The target was the PTS transporter subunit EIIB from Enterococcus.

Target sequence, possibly a single domain of the protein: MDYAKLASDIILAVGKDNLIAAAHCATRLRLVLKDNTKVNQKALDENPNVKGTFKIDGQYQVIIGAGDVNFVYDELIKKLAFQSFQQTT

Starting nanobody, numbered sequentially rather than by an antibody scheme: QVQLVESGGGLVQAGDSLRLSCAASGLTSSIVLLGWFRQAPGREREFVASINLRSGKIYGTDSVKGRFAISRDNAKNTMYLQMNSLKPEDTAVYYCAAFDPRRDEGGGFYWGQGTQVTVSS

Structure prediction before any mutation:
């Protein structure tokens, strides 16, 4: 599985300007979006590395799978620089 | 213990203004975002506005842009939502929220109990 590509595909599907925060649990990315209705749901549904999606109060969740989710999350955060320190290295 | 307490809701007419307050206590260093969500009857809870606690960057959903302004008084640990030009579609329970991306419990969110805002036409 190409974690960096999957992170990029997810960012494209949800919209870079739409994604305001992210976390993960054991199997899922948990995304806080400005507007859940702007997600390209078809792109996520057709992605073989996305095992499912859910809209839960305040979050859009993307099922990746145990272990893999950690690496996808790290790539996603790196691409978006969500940490308050704004690290560029 | 994280606690979020909203106030300032009420019944107003279209075009009126309201200011919501959220008294926040017990915030941990891992909490990165404070914000407001709202929930109308029969609809899912939706994002309204937020402040990133590290950068000060402000986010707002398009439907409230230019009408609502979020701000924070760090000295009082209080967050505000100034709501101007209110419309009937703004009618909802408004929740103060804190987001901790490193915590699994509760999806990373802490929620207040909510304050009702009702906008009549």
């Amino acid at each position: 599985m190409d974690y960096a590509k999957l992170a990029s595909d997810i960012i494209l599907a949800v919209g870079k300007d739409n994604l305001i925060a992210a976390a993960h649990c054991a199997t899922r990315l948990r995304l806080v979006l400005k507007d859940n209705t702007k997600v390209n749901q078809k792109a996520l549904d057709e992605n073989p590395n996305v095992k499912g999606t859910f809209k839960i109060d305040g979050q859009y969740q993307v099922i990746i799978g145990a272990g893999d989710v950690n690496f996808v999350y790290d790539e996603l955060i790196k691409k978006l620089a969500f940490q308050s320190f704004q690290q560029t290295t | 213990q994280v606690q979020l307490v909203e106030s300032g809701g009420g019944l107003v007419q279209a075009g009126d203004s309201l200011r919501l307050s959220c008294a926040a206590s017990g915030l941990t260093s891992s909490i990165v975002l404070l914000g407001w969500f709202r929930q109308a009857p029969g609809r899912e809870r939706e994002f309204v506005a937020s402040i990133n606690l590290r950068s000060g960057k402000i986010y707002g959903t398009d439907s409230v842009k230019g009408r609502f302004a979020i701000s924070r008084d760090n000295a009082k640990n209080t967050m505000y939502l100034q709501m101007n030009s209110l419309k009937p579609e703004d009618t909802a329970v408004y929740y103060c929220a804190a987001f901790d991306p490193r915590r699994d419990e509760g999806g990373g969110f802490y929620w207040g109990q909510g304050t009702q805002v009702t906008v009549s036409s």

All structures and binding outcomes here were computed, and none was measured in an assay.

The first step was L33N, in CDR1, where the leucine lightly touched the target's I20 and A21. Against the incumbent, the best design so far, the predicted advantage went to the incumbent. The variant had no reliable binding pose, perhaps because a polar amide suited this nonpolar patch poorly.

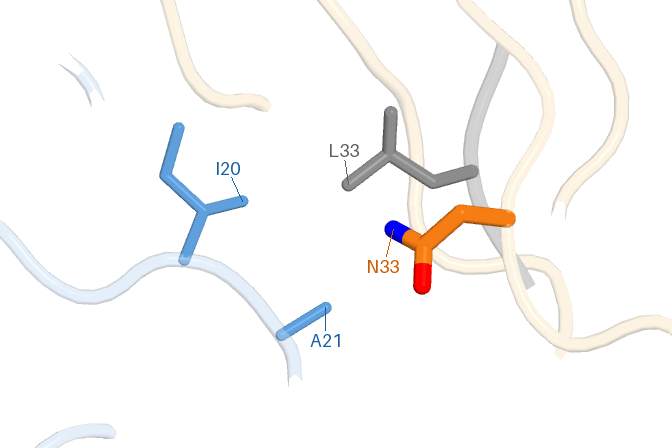
L33N near the target's I20 and A21, with the old side chain gray, the new one orange and target residues blue. These views use one predicted model apiece and draw its polar contacts as dashes; the text counts only contacts that most of the models share.

Next came F99V+D104T, in CDR3. F99 had rested against the target's A21, A22 and V32, while D104 grazed its H24 and R30. The variant was predicted to bind far more strongly and became the incumbent. V99 only brushed the target's A21 and A23, and T104 made no steady contact.

The pose shifted, however. Binder R45 gained a backbone-to-backbone hydrogen bond with target G58, F47 moved from target K34 to V32, and P101 from target A23 to Y73. Binder D62 lost its salt bridge to target K38. Smaller side chains may have let the nanobody settle differently, though neither substitution was tested alone.

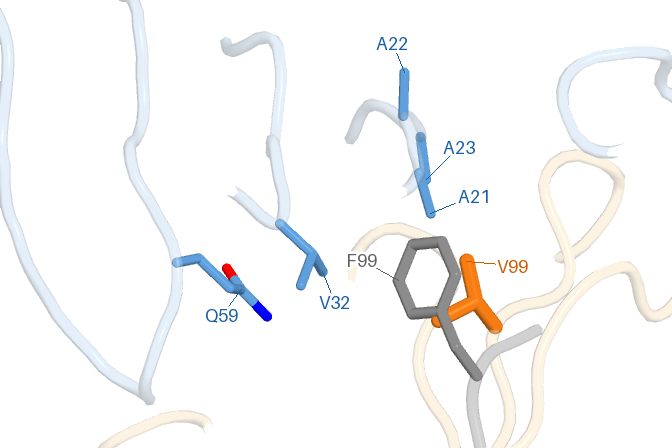
F99V with the target's A21, A22, A23, V32 and Q59.

V32F+S50T changed a CDR1 valine with no steady contact and a CDR2 serine at the edge of target I20. Predicted affinity fell sharply relative to the incumbent. F32 lay against target A21 and T50 against I20, so added contact did not ensure a better design.

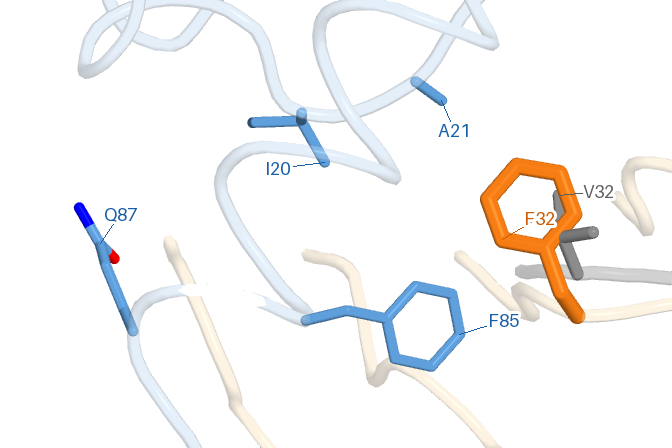
V32F with the target's I20, A21, F85 and Q87.

The next change was R102K+G108F, in CDR3. R102 had no regular partner, and G108 skimmed the target's A23 and H24. The computed outcome was a steep decline, with no dependable pose. Since lysine kept the charge, a ring crowding the glycine's place was the likelier cause.

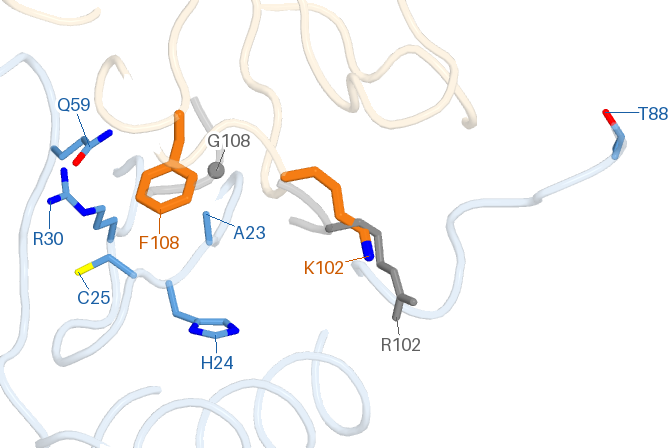
R102K+G108F with the target's A23, H24, C25, R30, Q59 and T88.

G107H replaced a CDR3 glycine lying loosely along the target's A23, H24, C25 and R30. The prediction strongly favored the incumbent. The variant could not be placed with confidence, suggesting that the loop needed glycine's small size or backbone freedom.

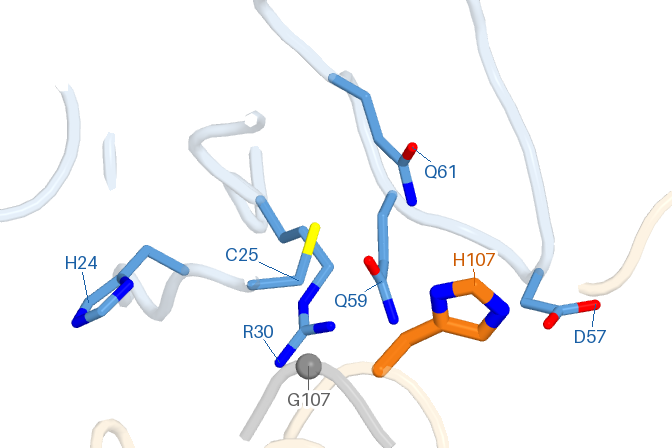
G107H with the target's H24, C25, R30, D57, Q59 and Q61.

S55D altered a CDR2 serine with no lasting target contact. The variant was expected to bind more strongly, and it became the incumbent. The aspartate found no partner either, so contacts did not explain the gain.

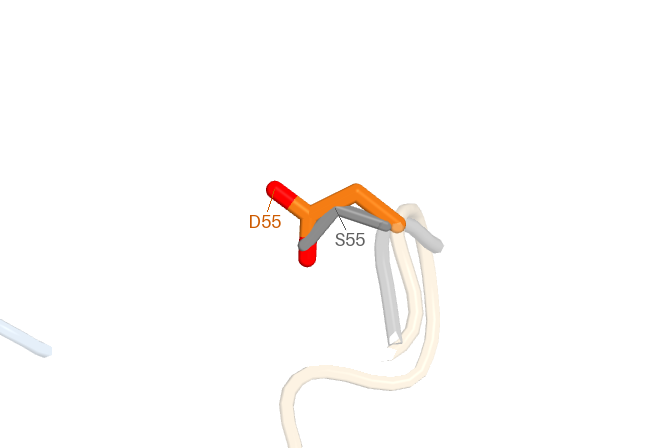
S55D, with no target residue close enough to draw.

D55G+G106L replaced that aspartate along with a CDR3 glycine that grazed target R30. Modelled affinity roughly matched that of the incumbent, which was kept. Neither new residue held a contact, but the pose shifted and binder F37 reached target V32. Either the aspartate was dispensable or the two effects offset each other.

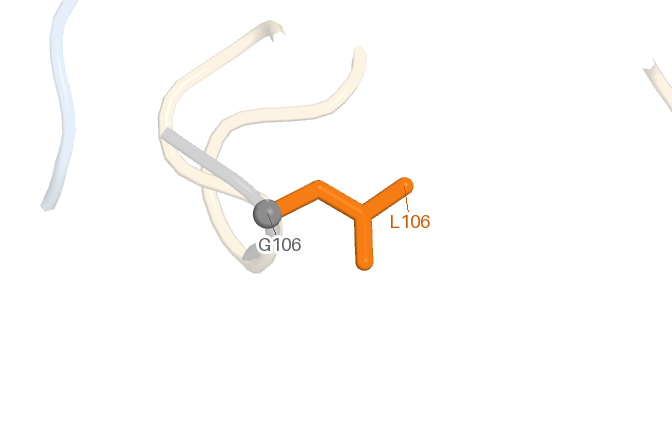
G106L, with no target residue within drawing range.

The following step, F109N, exchanged a CDR3 ring that lay against the target's V32 and Q59. The predicted result was a large decline. No credible pose emerged, probably because the small polar side chain could not cover the valine as the ring had.

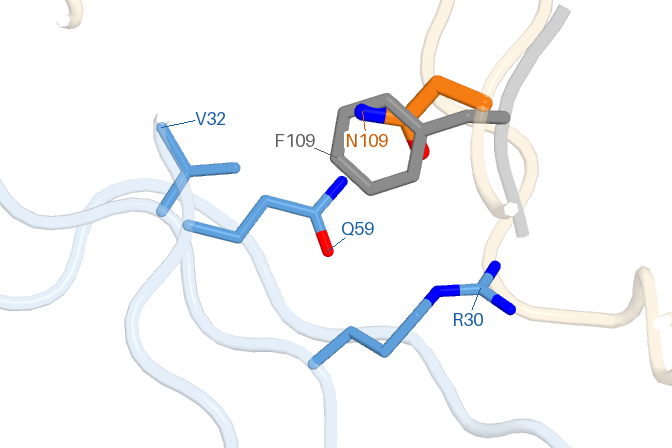
F109N with the target's R30, V32 and Q59.

R54Y+F109M replaced the same ring together with a CDR2 arginine that had no steady partner. The computed advantage lay with the incumbent. Y54 met target S84, while M109 kept target Q59 but lost V32. In a shifted pose, binder F37 gained target V32, F47 regained K34, and T61 hydrogen-bonded to that lysine's backbone. Binder R45 lost its hold on target D57 and G58. Those losses may have outweighed the gains.

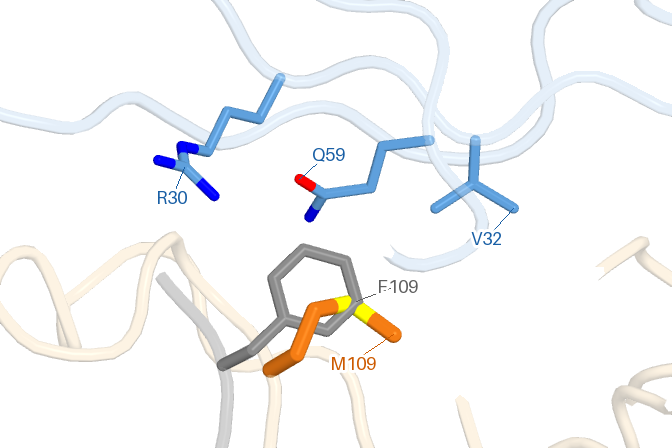
F109M with the target's R30, V32 and Q59.

F109L again changed the residue covering the target's V32 and Q59, this time alone. The variant was predicted to bind far more weakly, and its pose was uncertain. Taken with asparagine and methionine, leucine suggested that hydrophobicity was not enough and that the broad, flat ring mattered.

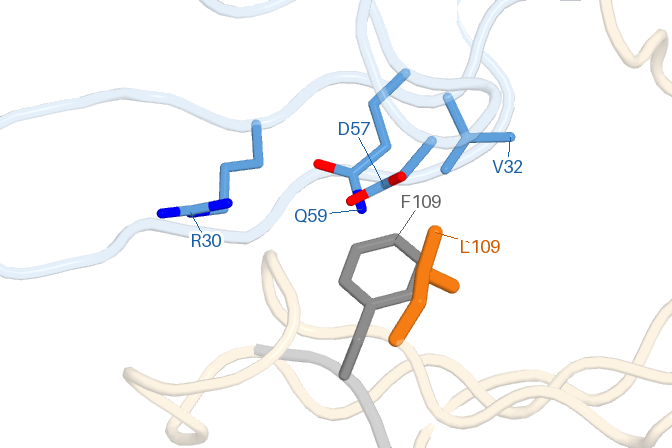
F109L with the target's R30, V32, D57 and Q59.

S30R changed a CDR1 serine that made no regular contact. Expected affinity decreased relative to the incumbent. The arginine found no partner, although binder P101 gained contact with target A23 and T104 with target C25. The contacts left the decline unexplained.

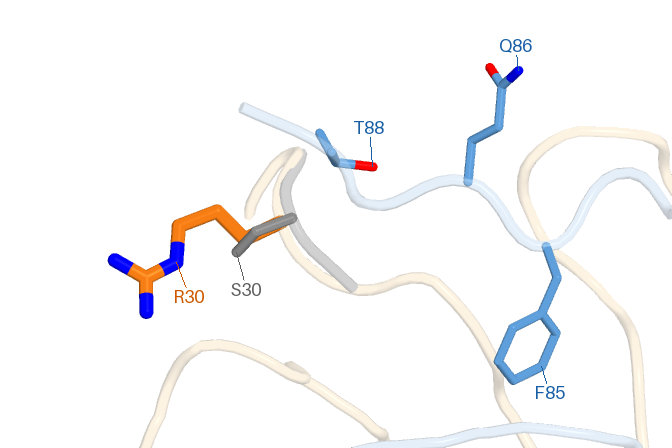
S30R with the target's F85, Q86 and T88.

Then came S50V+P101S. S50 had brushed target I20, and P101, in CDR3, the target's A22, A23 and Y73. The modelled outcome was a marked decline. V50 pressed against I20, S101 made a backbone hydrogen bond to Y73, and binder F47 traded target V32 for K34. Losing proline may have loosened the loop. Alternatively, a branched side chain at position 50 may have fitted badly, since the variant with threonine there also fared poorly.

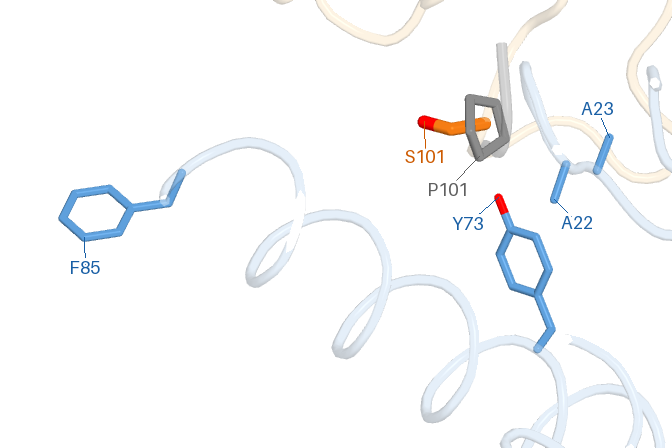
P101S with the target's A22, A23, Y73 and F85.

Y59H+G108S replaced a CDR2 tyrosine resting on the target's I20 and K34, and the glycine beside its A23 and H24. The incumbent held a large predicted advantage. Both new residues kept those neighbors, but the pose shifted. Binder F47 touched target K34, T61 hydrogen-bonded to its backbone, and D62 paired with target K38. These contacts belonged to the starting design, so the variant may have slipped toward that less favored arrangement.

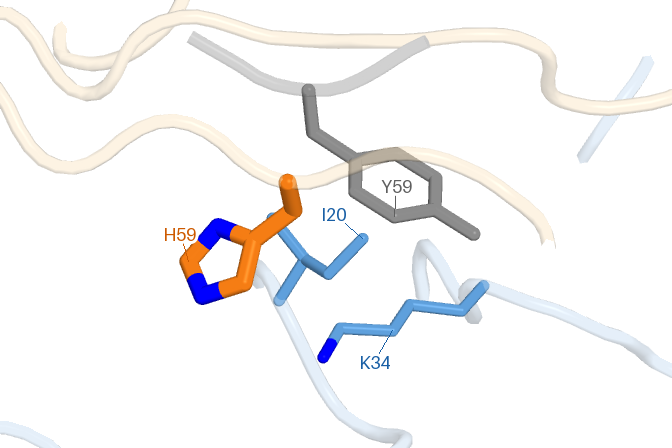
Y59H with the target's I20 and K34.

S30L+P101D changed the partnerless CDR1 serine and the proline near the target's A22, A23 and Y73. The variant was computed to bind much less strongly and had no trustworthy pose. A charge beside a largely nonpolar patch may have been costly, but losing proline, or the substitution at position 30, could also have contributed.

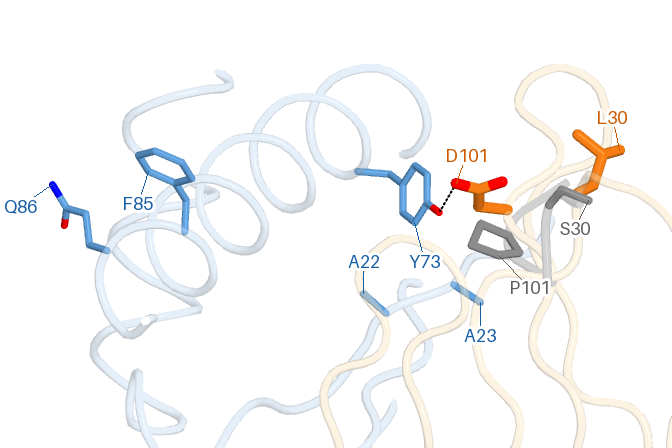
S30L+P101D with the target's A22, A23, Y73, F85 and Q86.

R102F+G108W replaced the CDR3 arginine that lacked a steady contact and the glycine skimming the target's A23 and H24. Predicted affinity dropped steeply, and no pose could be settled on. Phenylalanine, serine and tryptophan at position 108 had now all accompanied large declines. This suggested a need for glycine, although each came with a second substitution.

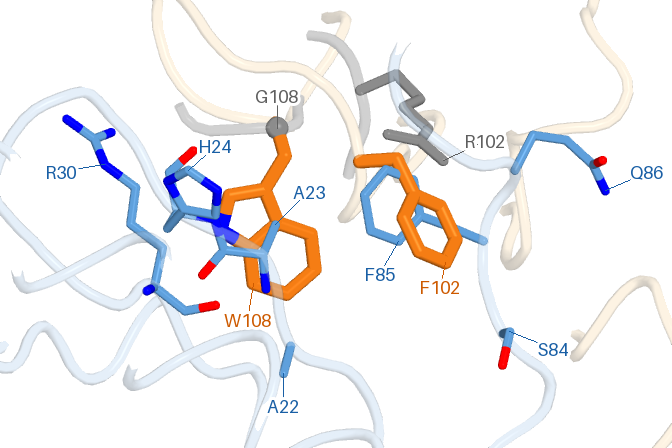
R102F+G108W overlaid on the incumbent's pose, with the target's A22, A23, H24, R30, S84, F85 and Q86.

I31V+R103Y changed a CDR1 residue and a CDR3 residue, neither in steady contact with the incumbent's target. The predicted outcome was an improvement, and the variant became the incumbent. Neither new side chain engaged the target, so the contacts offered no explanation, and the credit could not be divided.

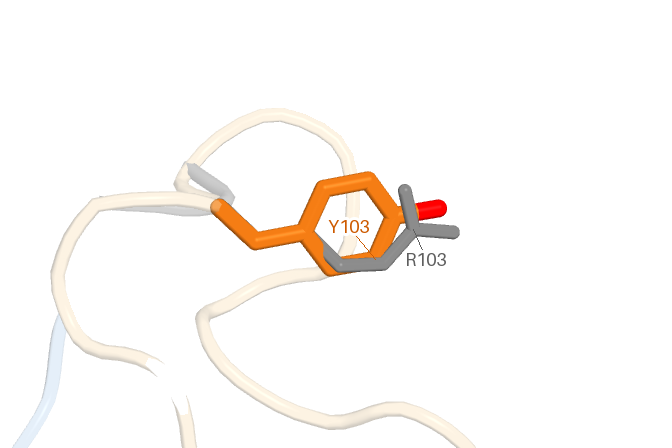
R103Y, with no target residue near enough to draw.

The best design overall carried I31V+S55D+F99V+R103Y+D104T. It had a confidently modelled interface and was predicted to bind far better than the starting nanobody.

Final sequence: QVQLVESGGGLVQAGDSLRLSCAASGLTSSVVLLGWFRQAPGREREFVASINLRDGKIYGTDSVKGRFAISRDNAKNTMYLQMNSLKPEDTAVYYCAAVDPRYTEGGGFYWGQGTQVTVSS

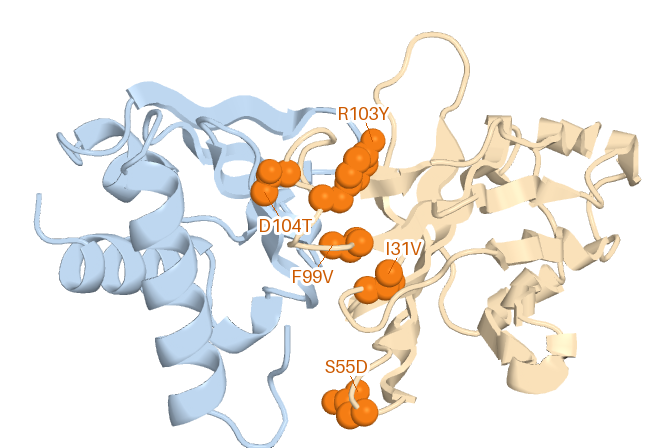
The final complex, with the target pale blue, the binder pale orange and side chains that differ from the start as orange spheres.

The predictions favored a binder that covered the target's nonpolar strand surface with hydrophobic and aromatic side chains. In the final model, binder L33 lay against target I20 and A21, F47 against I20 and V32, and Y59 against I20 and K34. Binder F37 covered target V32 and G58, and F109 covered V32 and Q59. Binder R45 rested on target D57 and made a backbone hydrogen bond to G58, while T104 contacted target H24. The framework residues F37, R45 and F47 were never varied, so only their contacts supported their roles.

Single substitutions most clearly supported keeping leucine at binder position 33, glycine at 107 and phenylalanine at 109. Paired substitutions favored valine at 99 with threonine at 104 and, less certainly, keeping S50, Y59, P101 and G108. The predictions argued against a polar residue at 33, losing the ring at 109, bulk at 107 or 108, and large side chains at 30. Extra contacts alone were a poor guide, since several variants gained them while losing predicted affinity.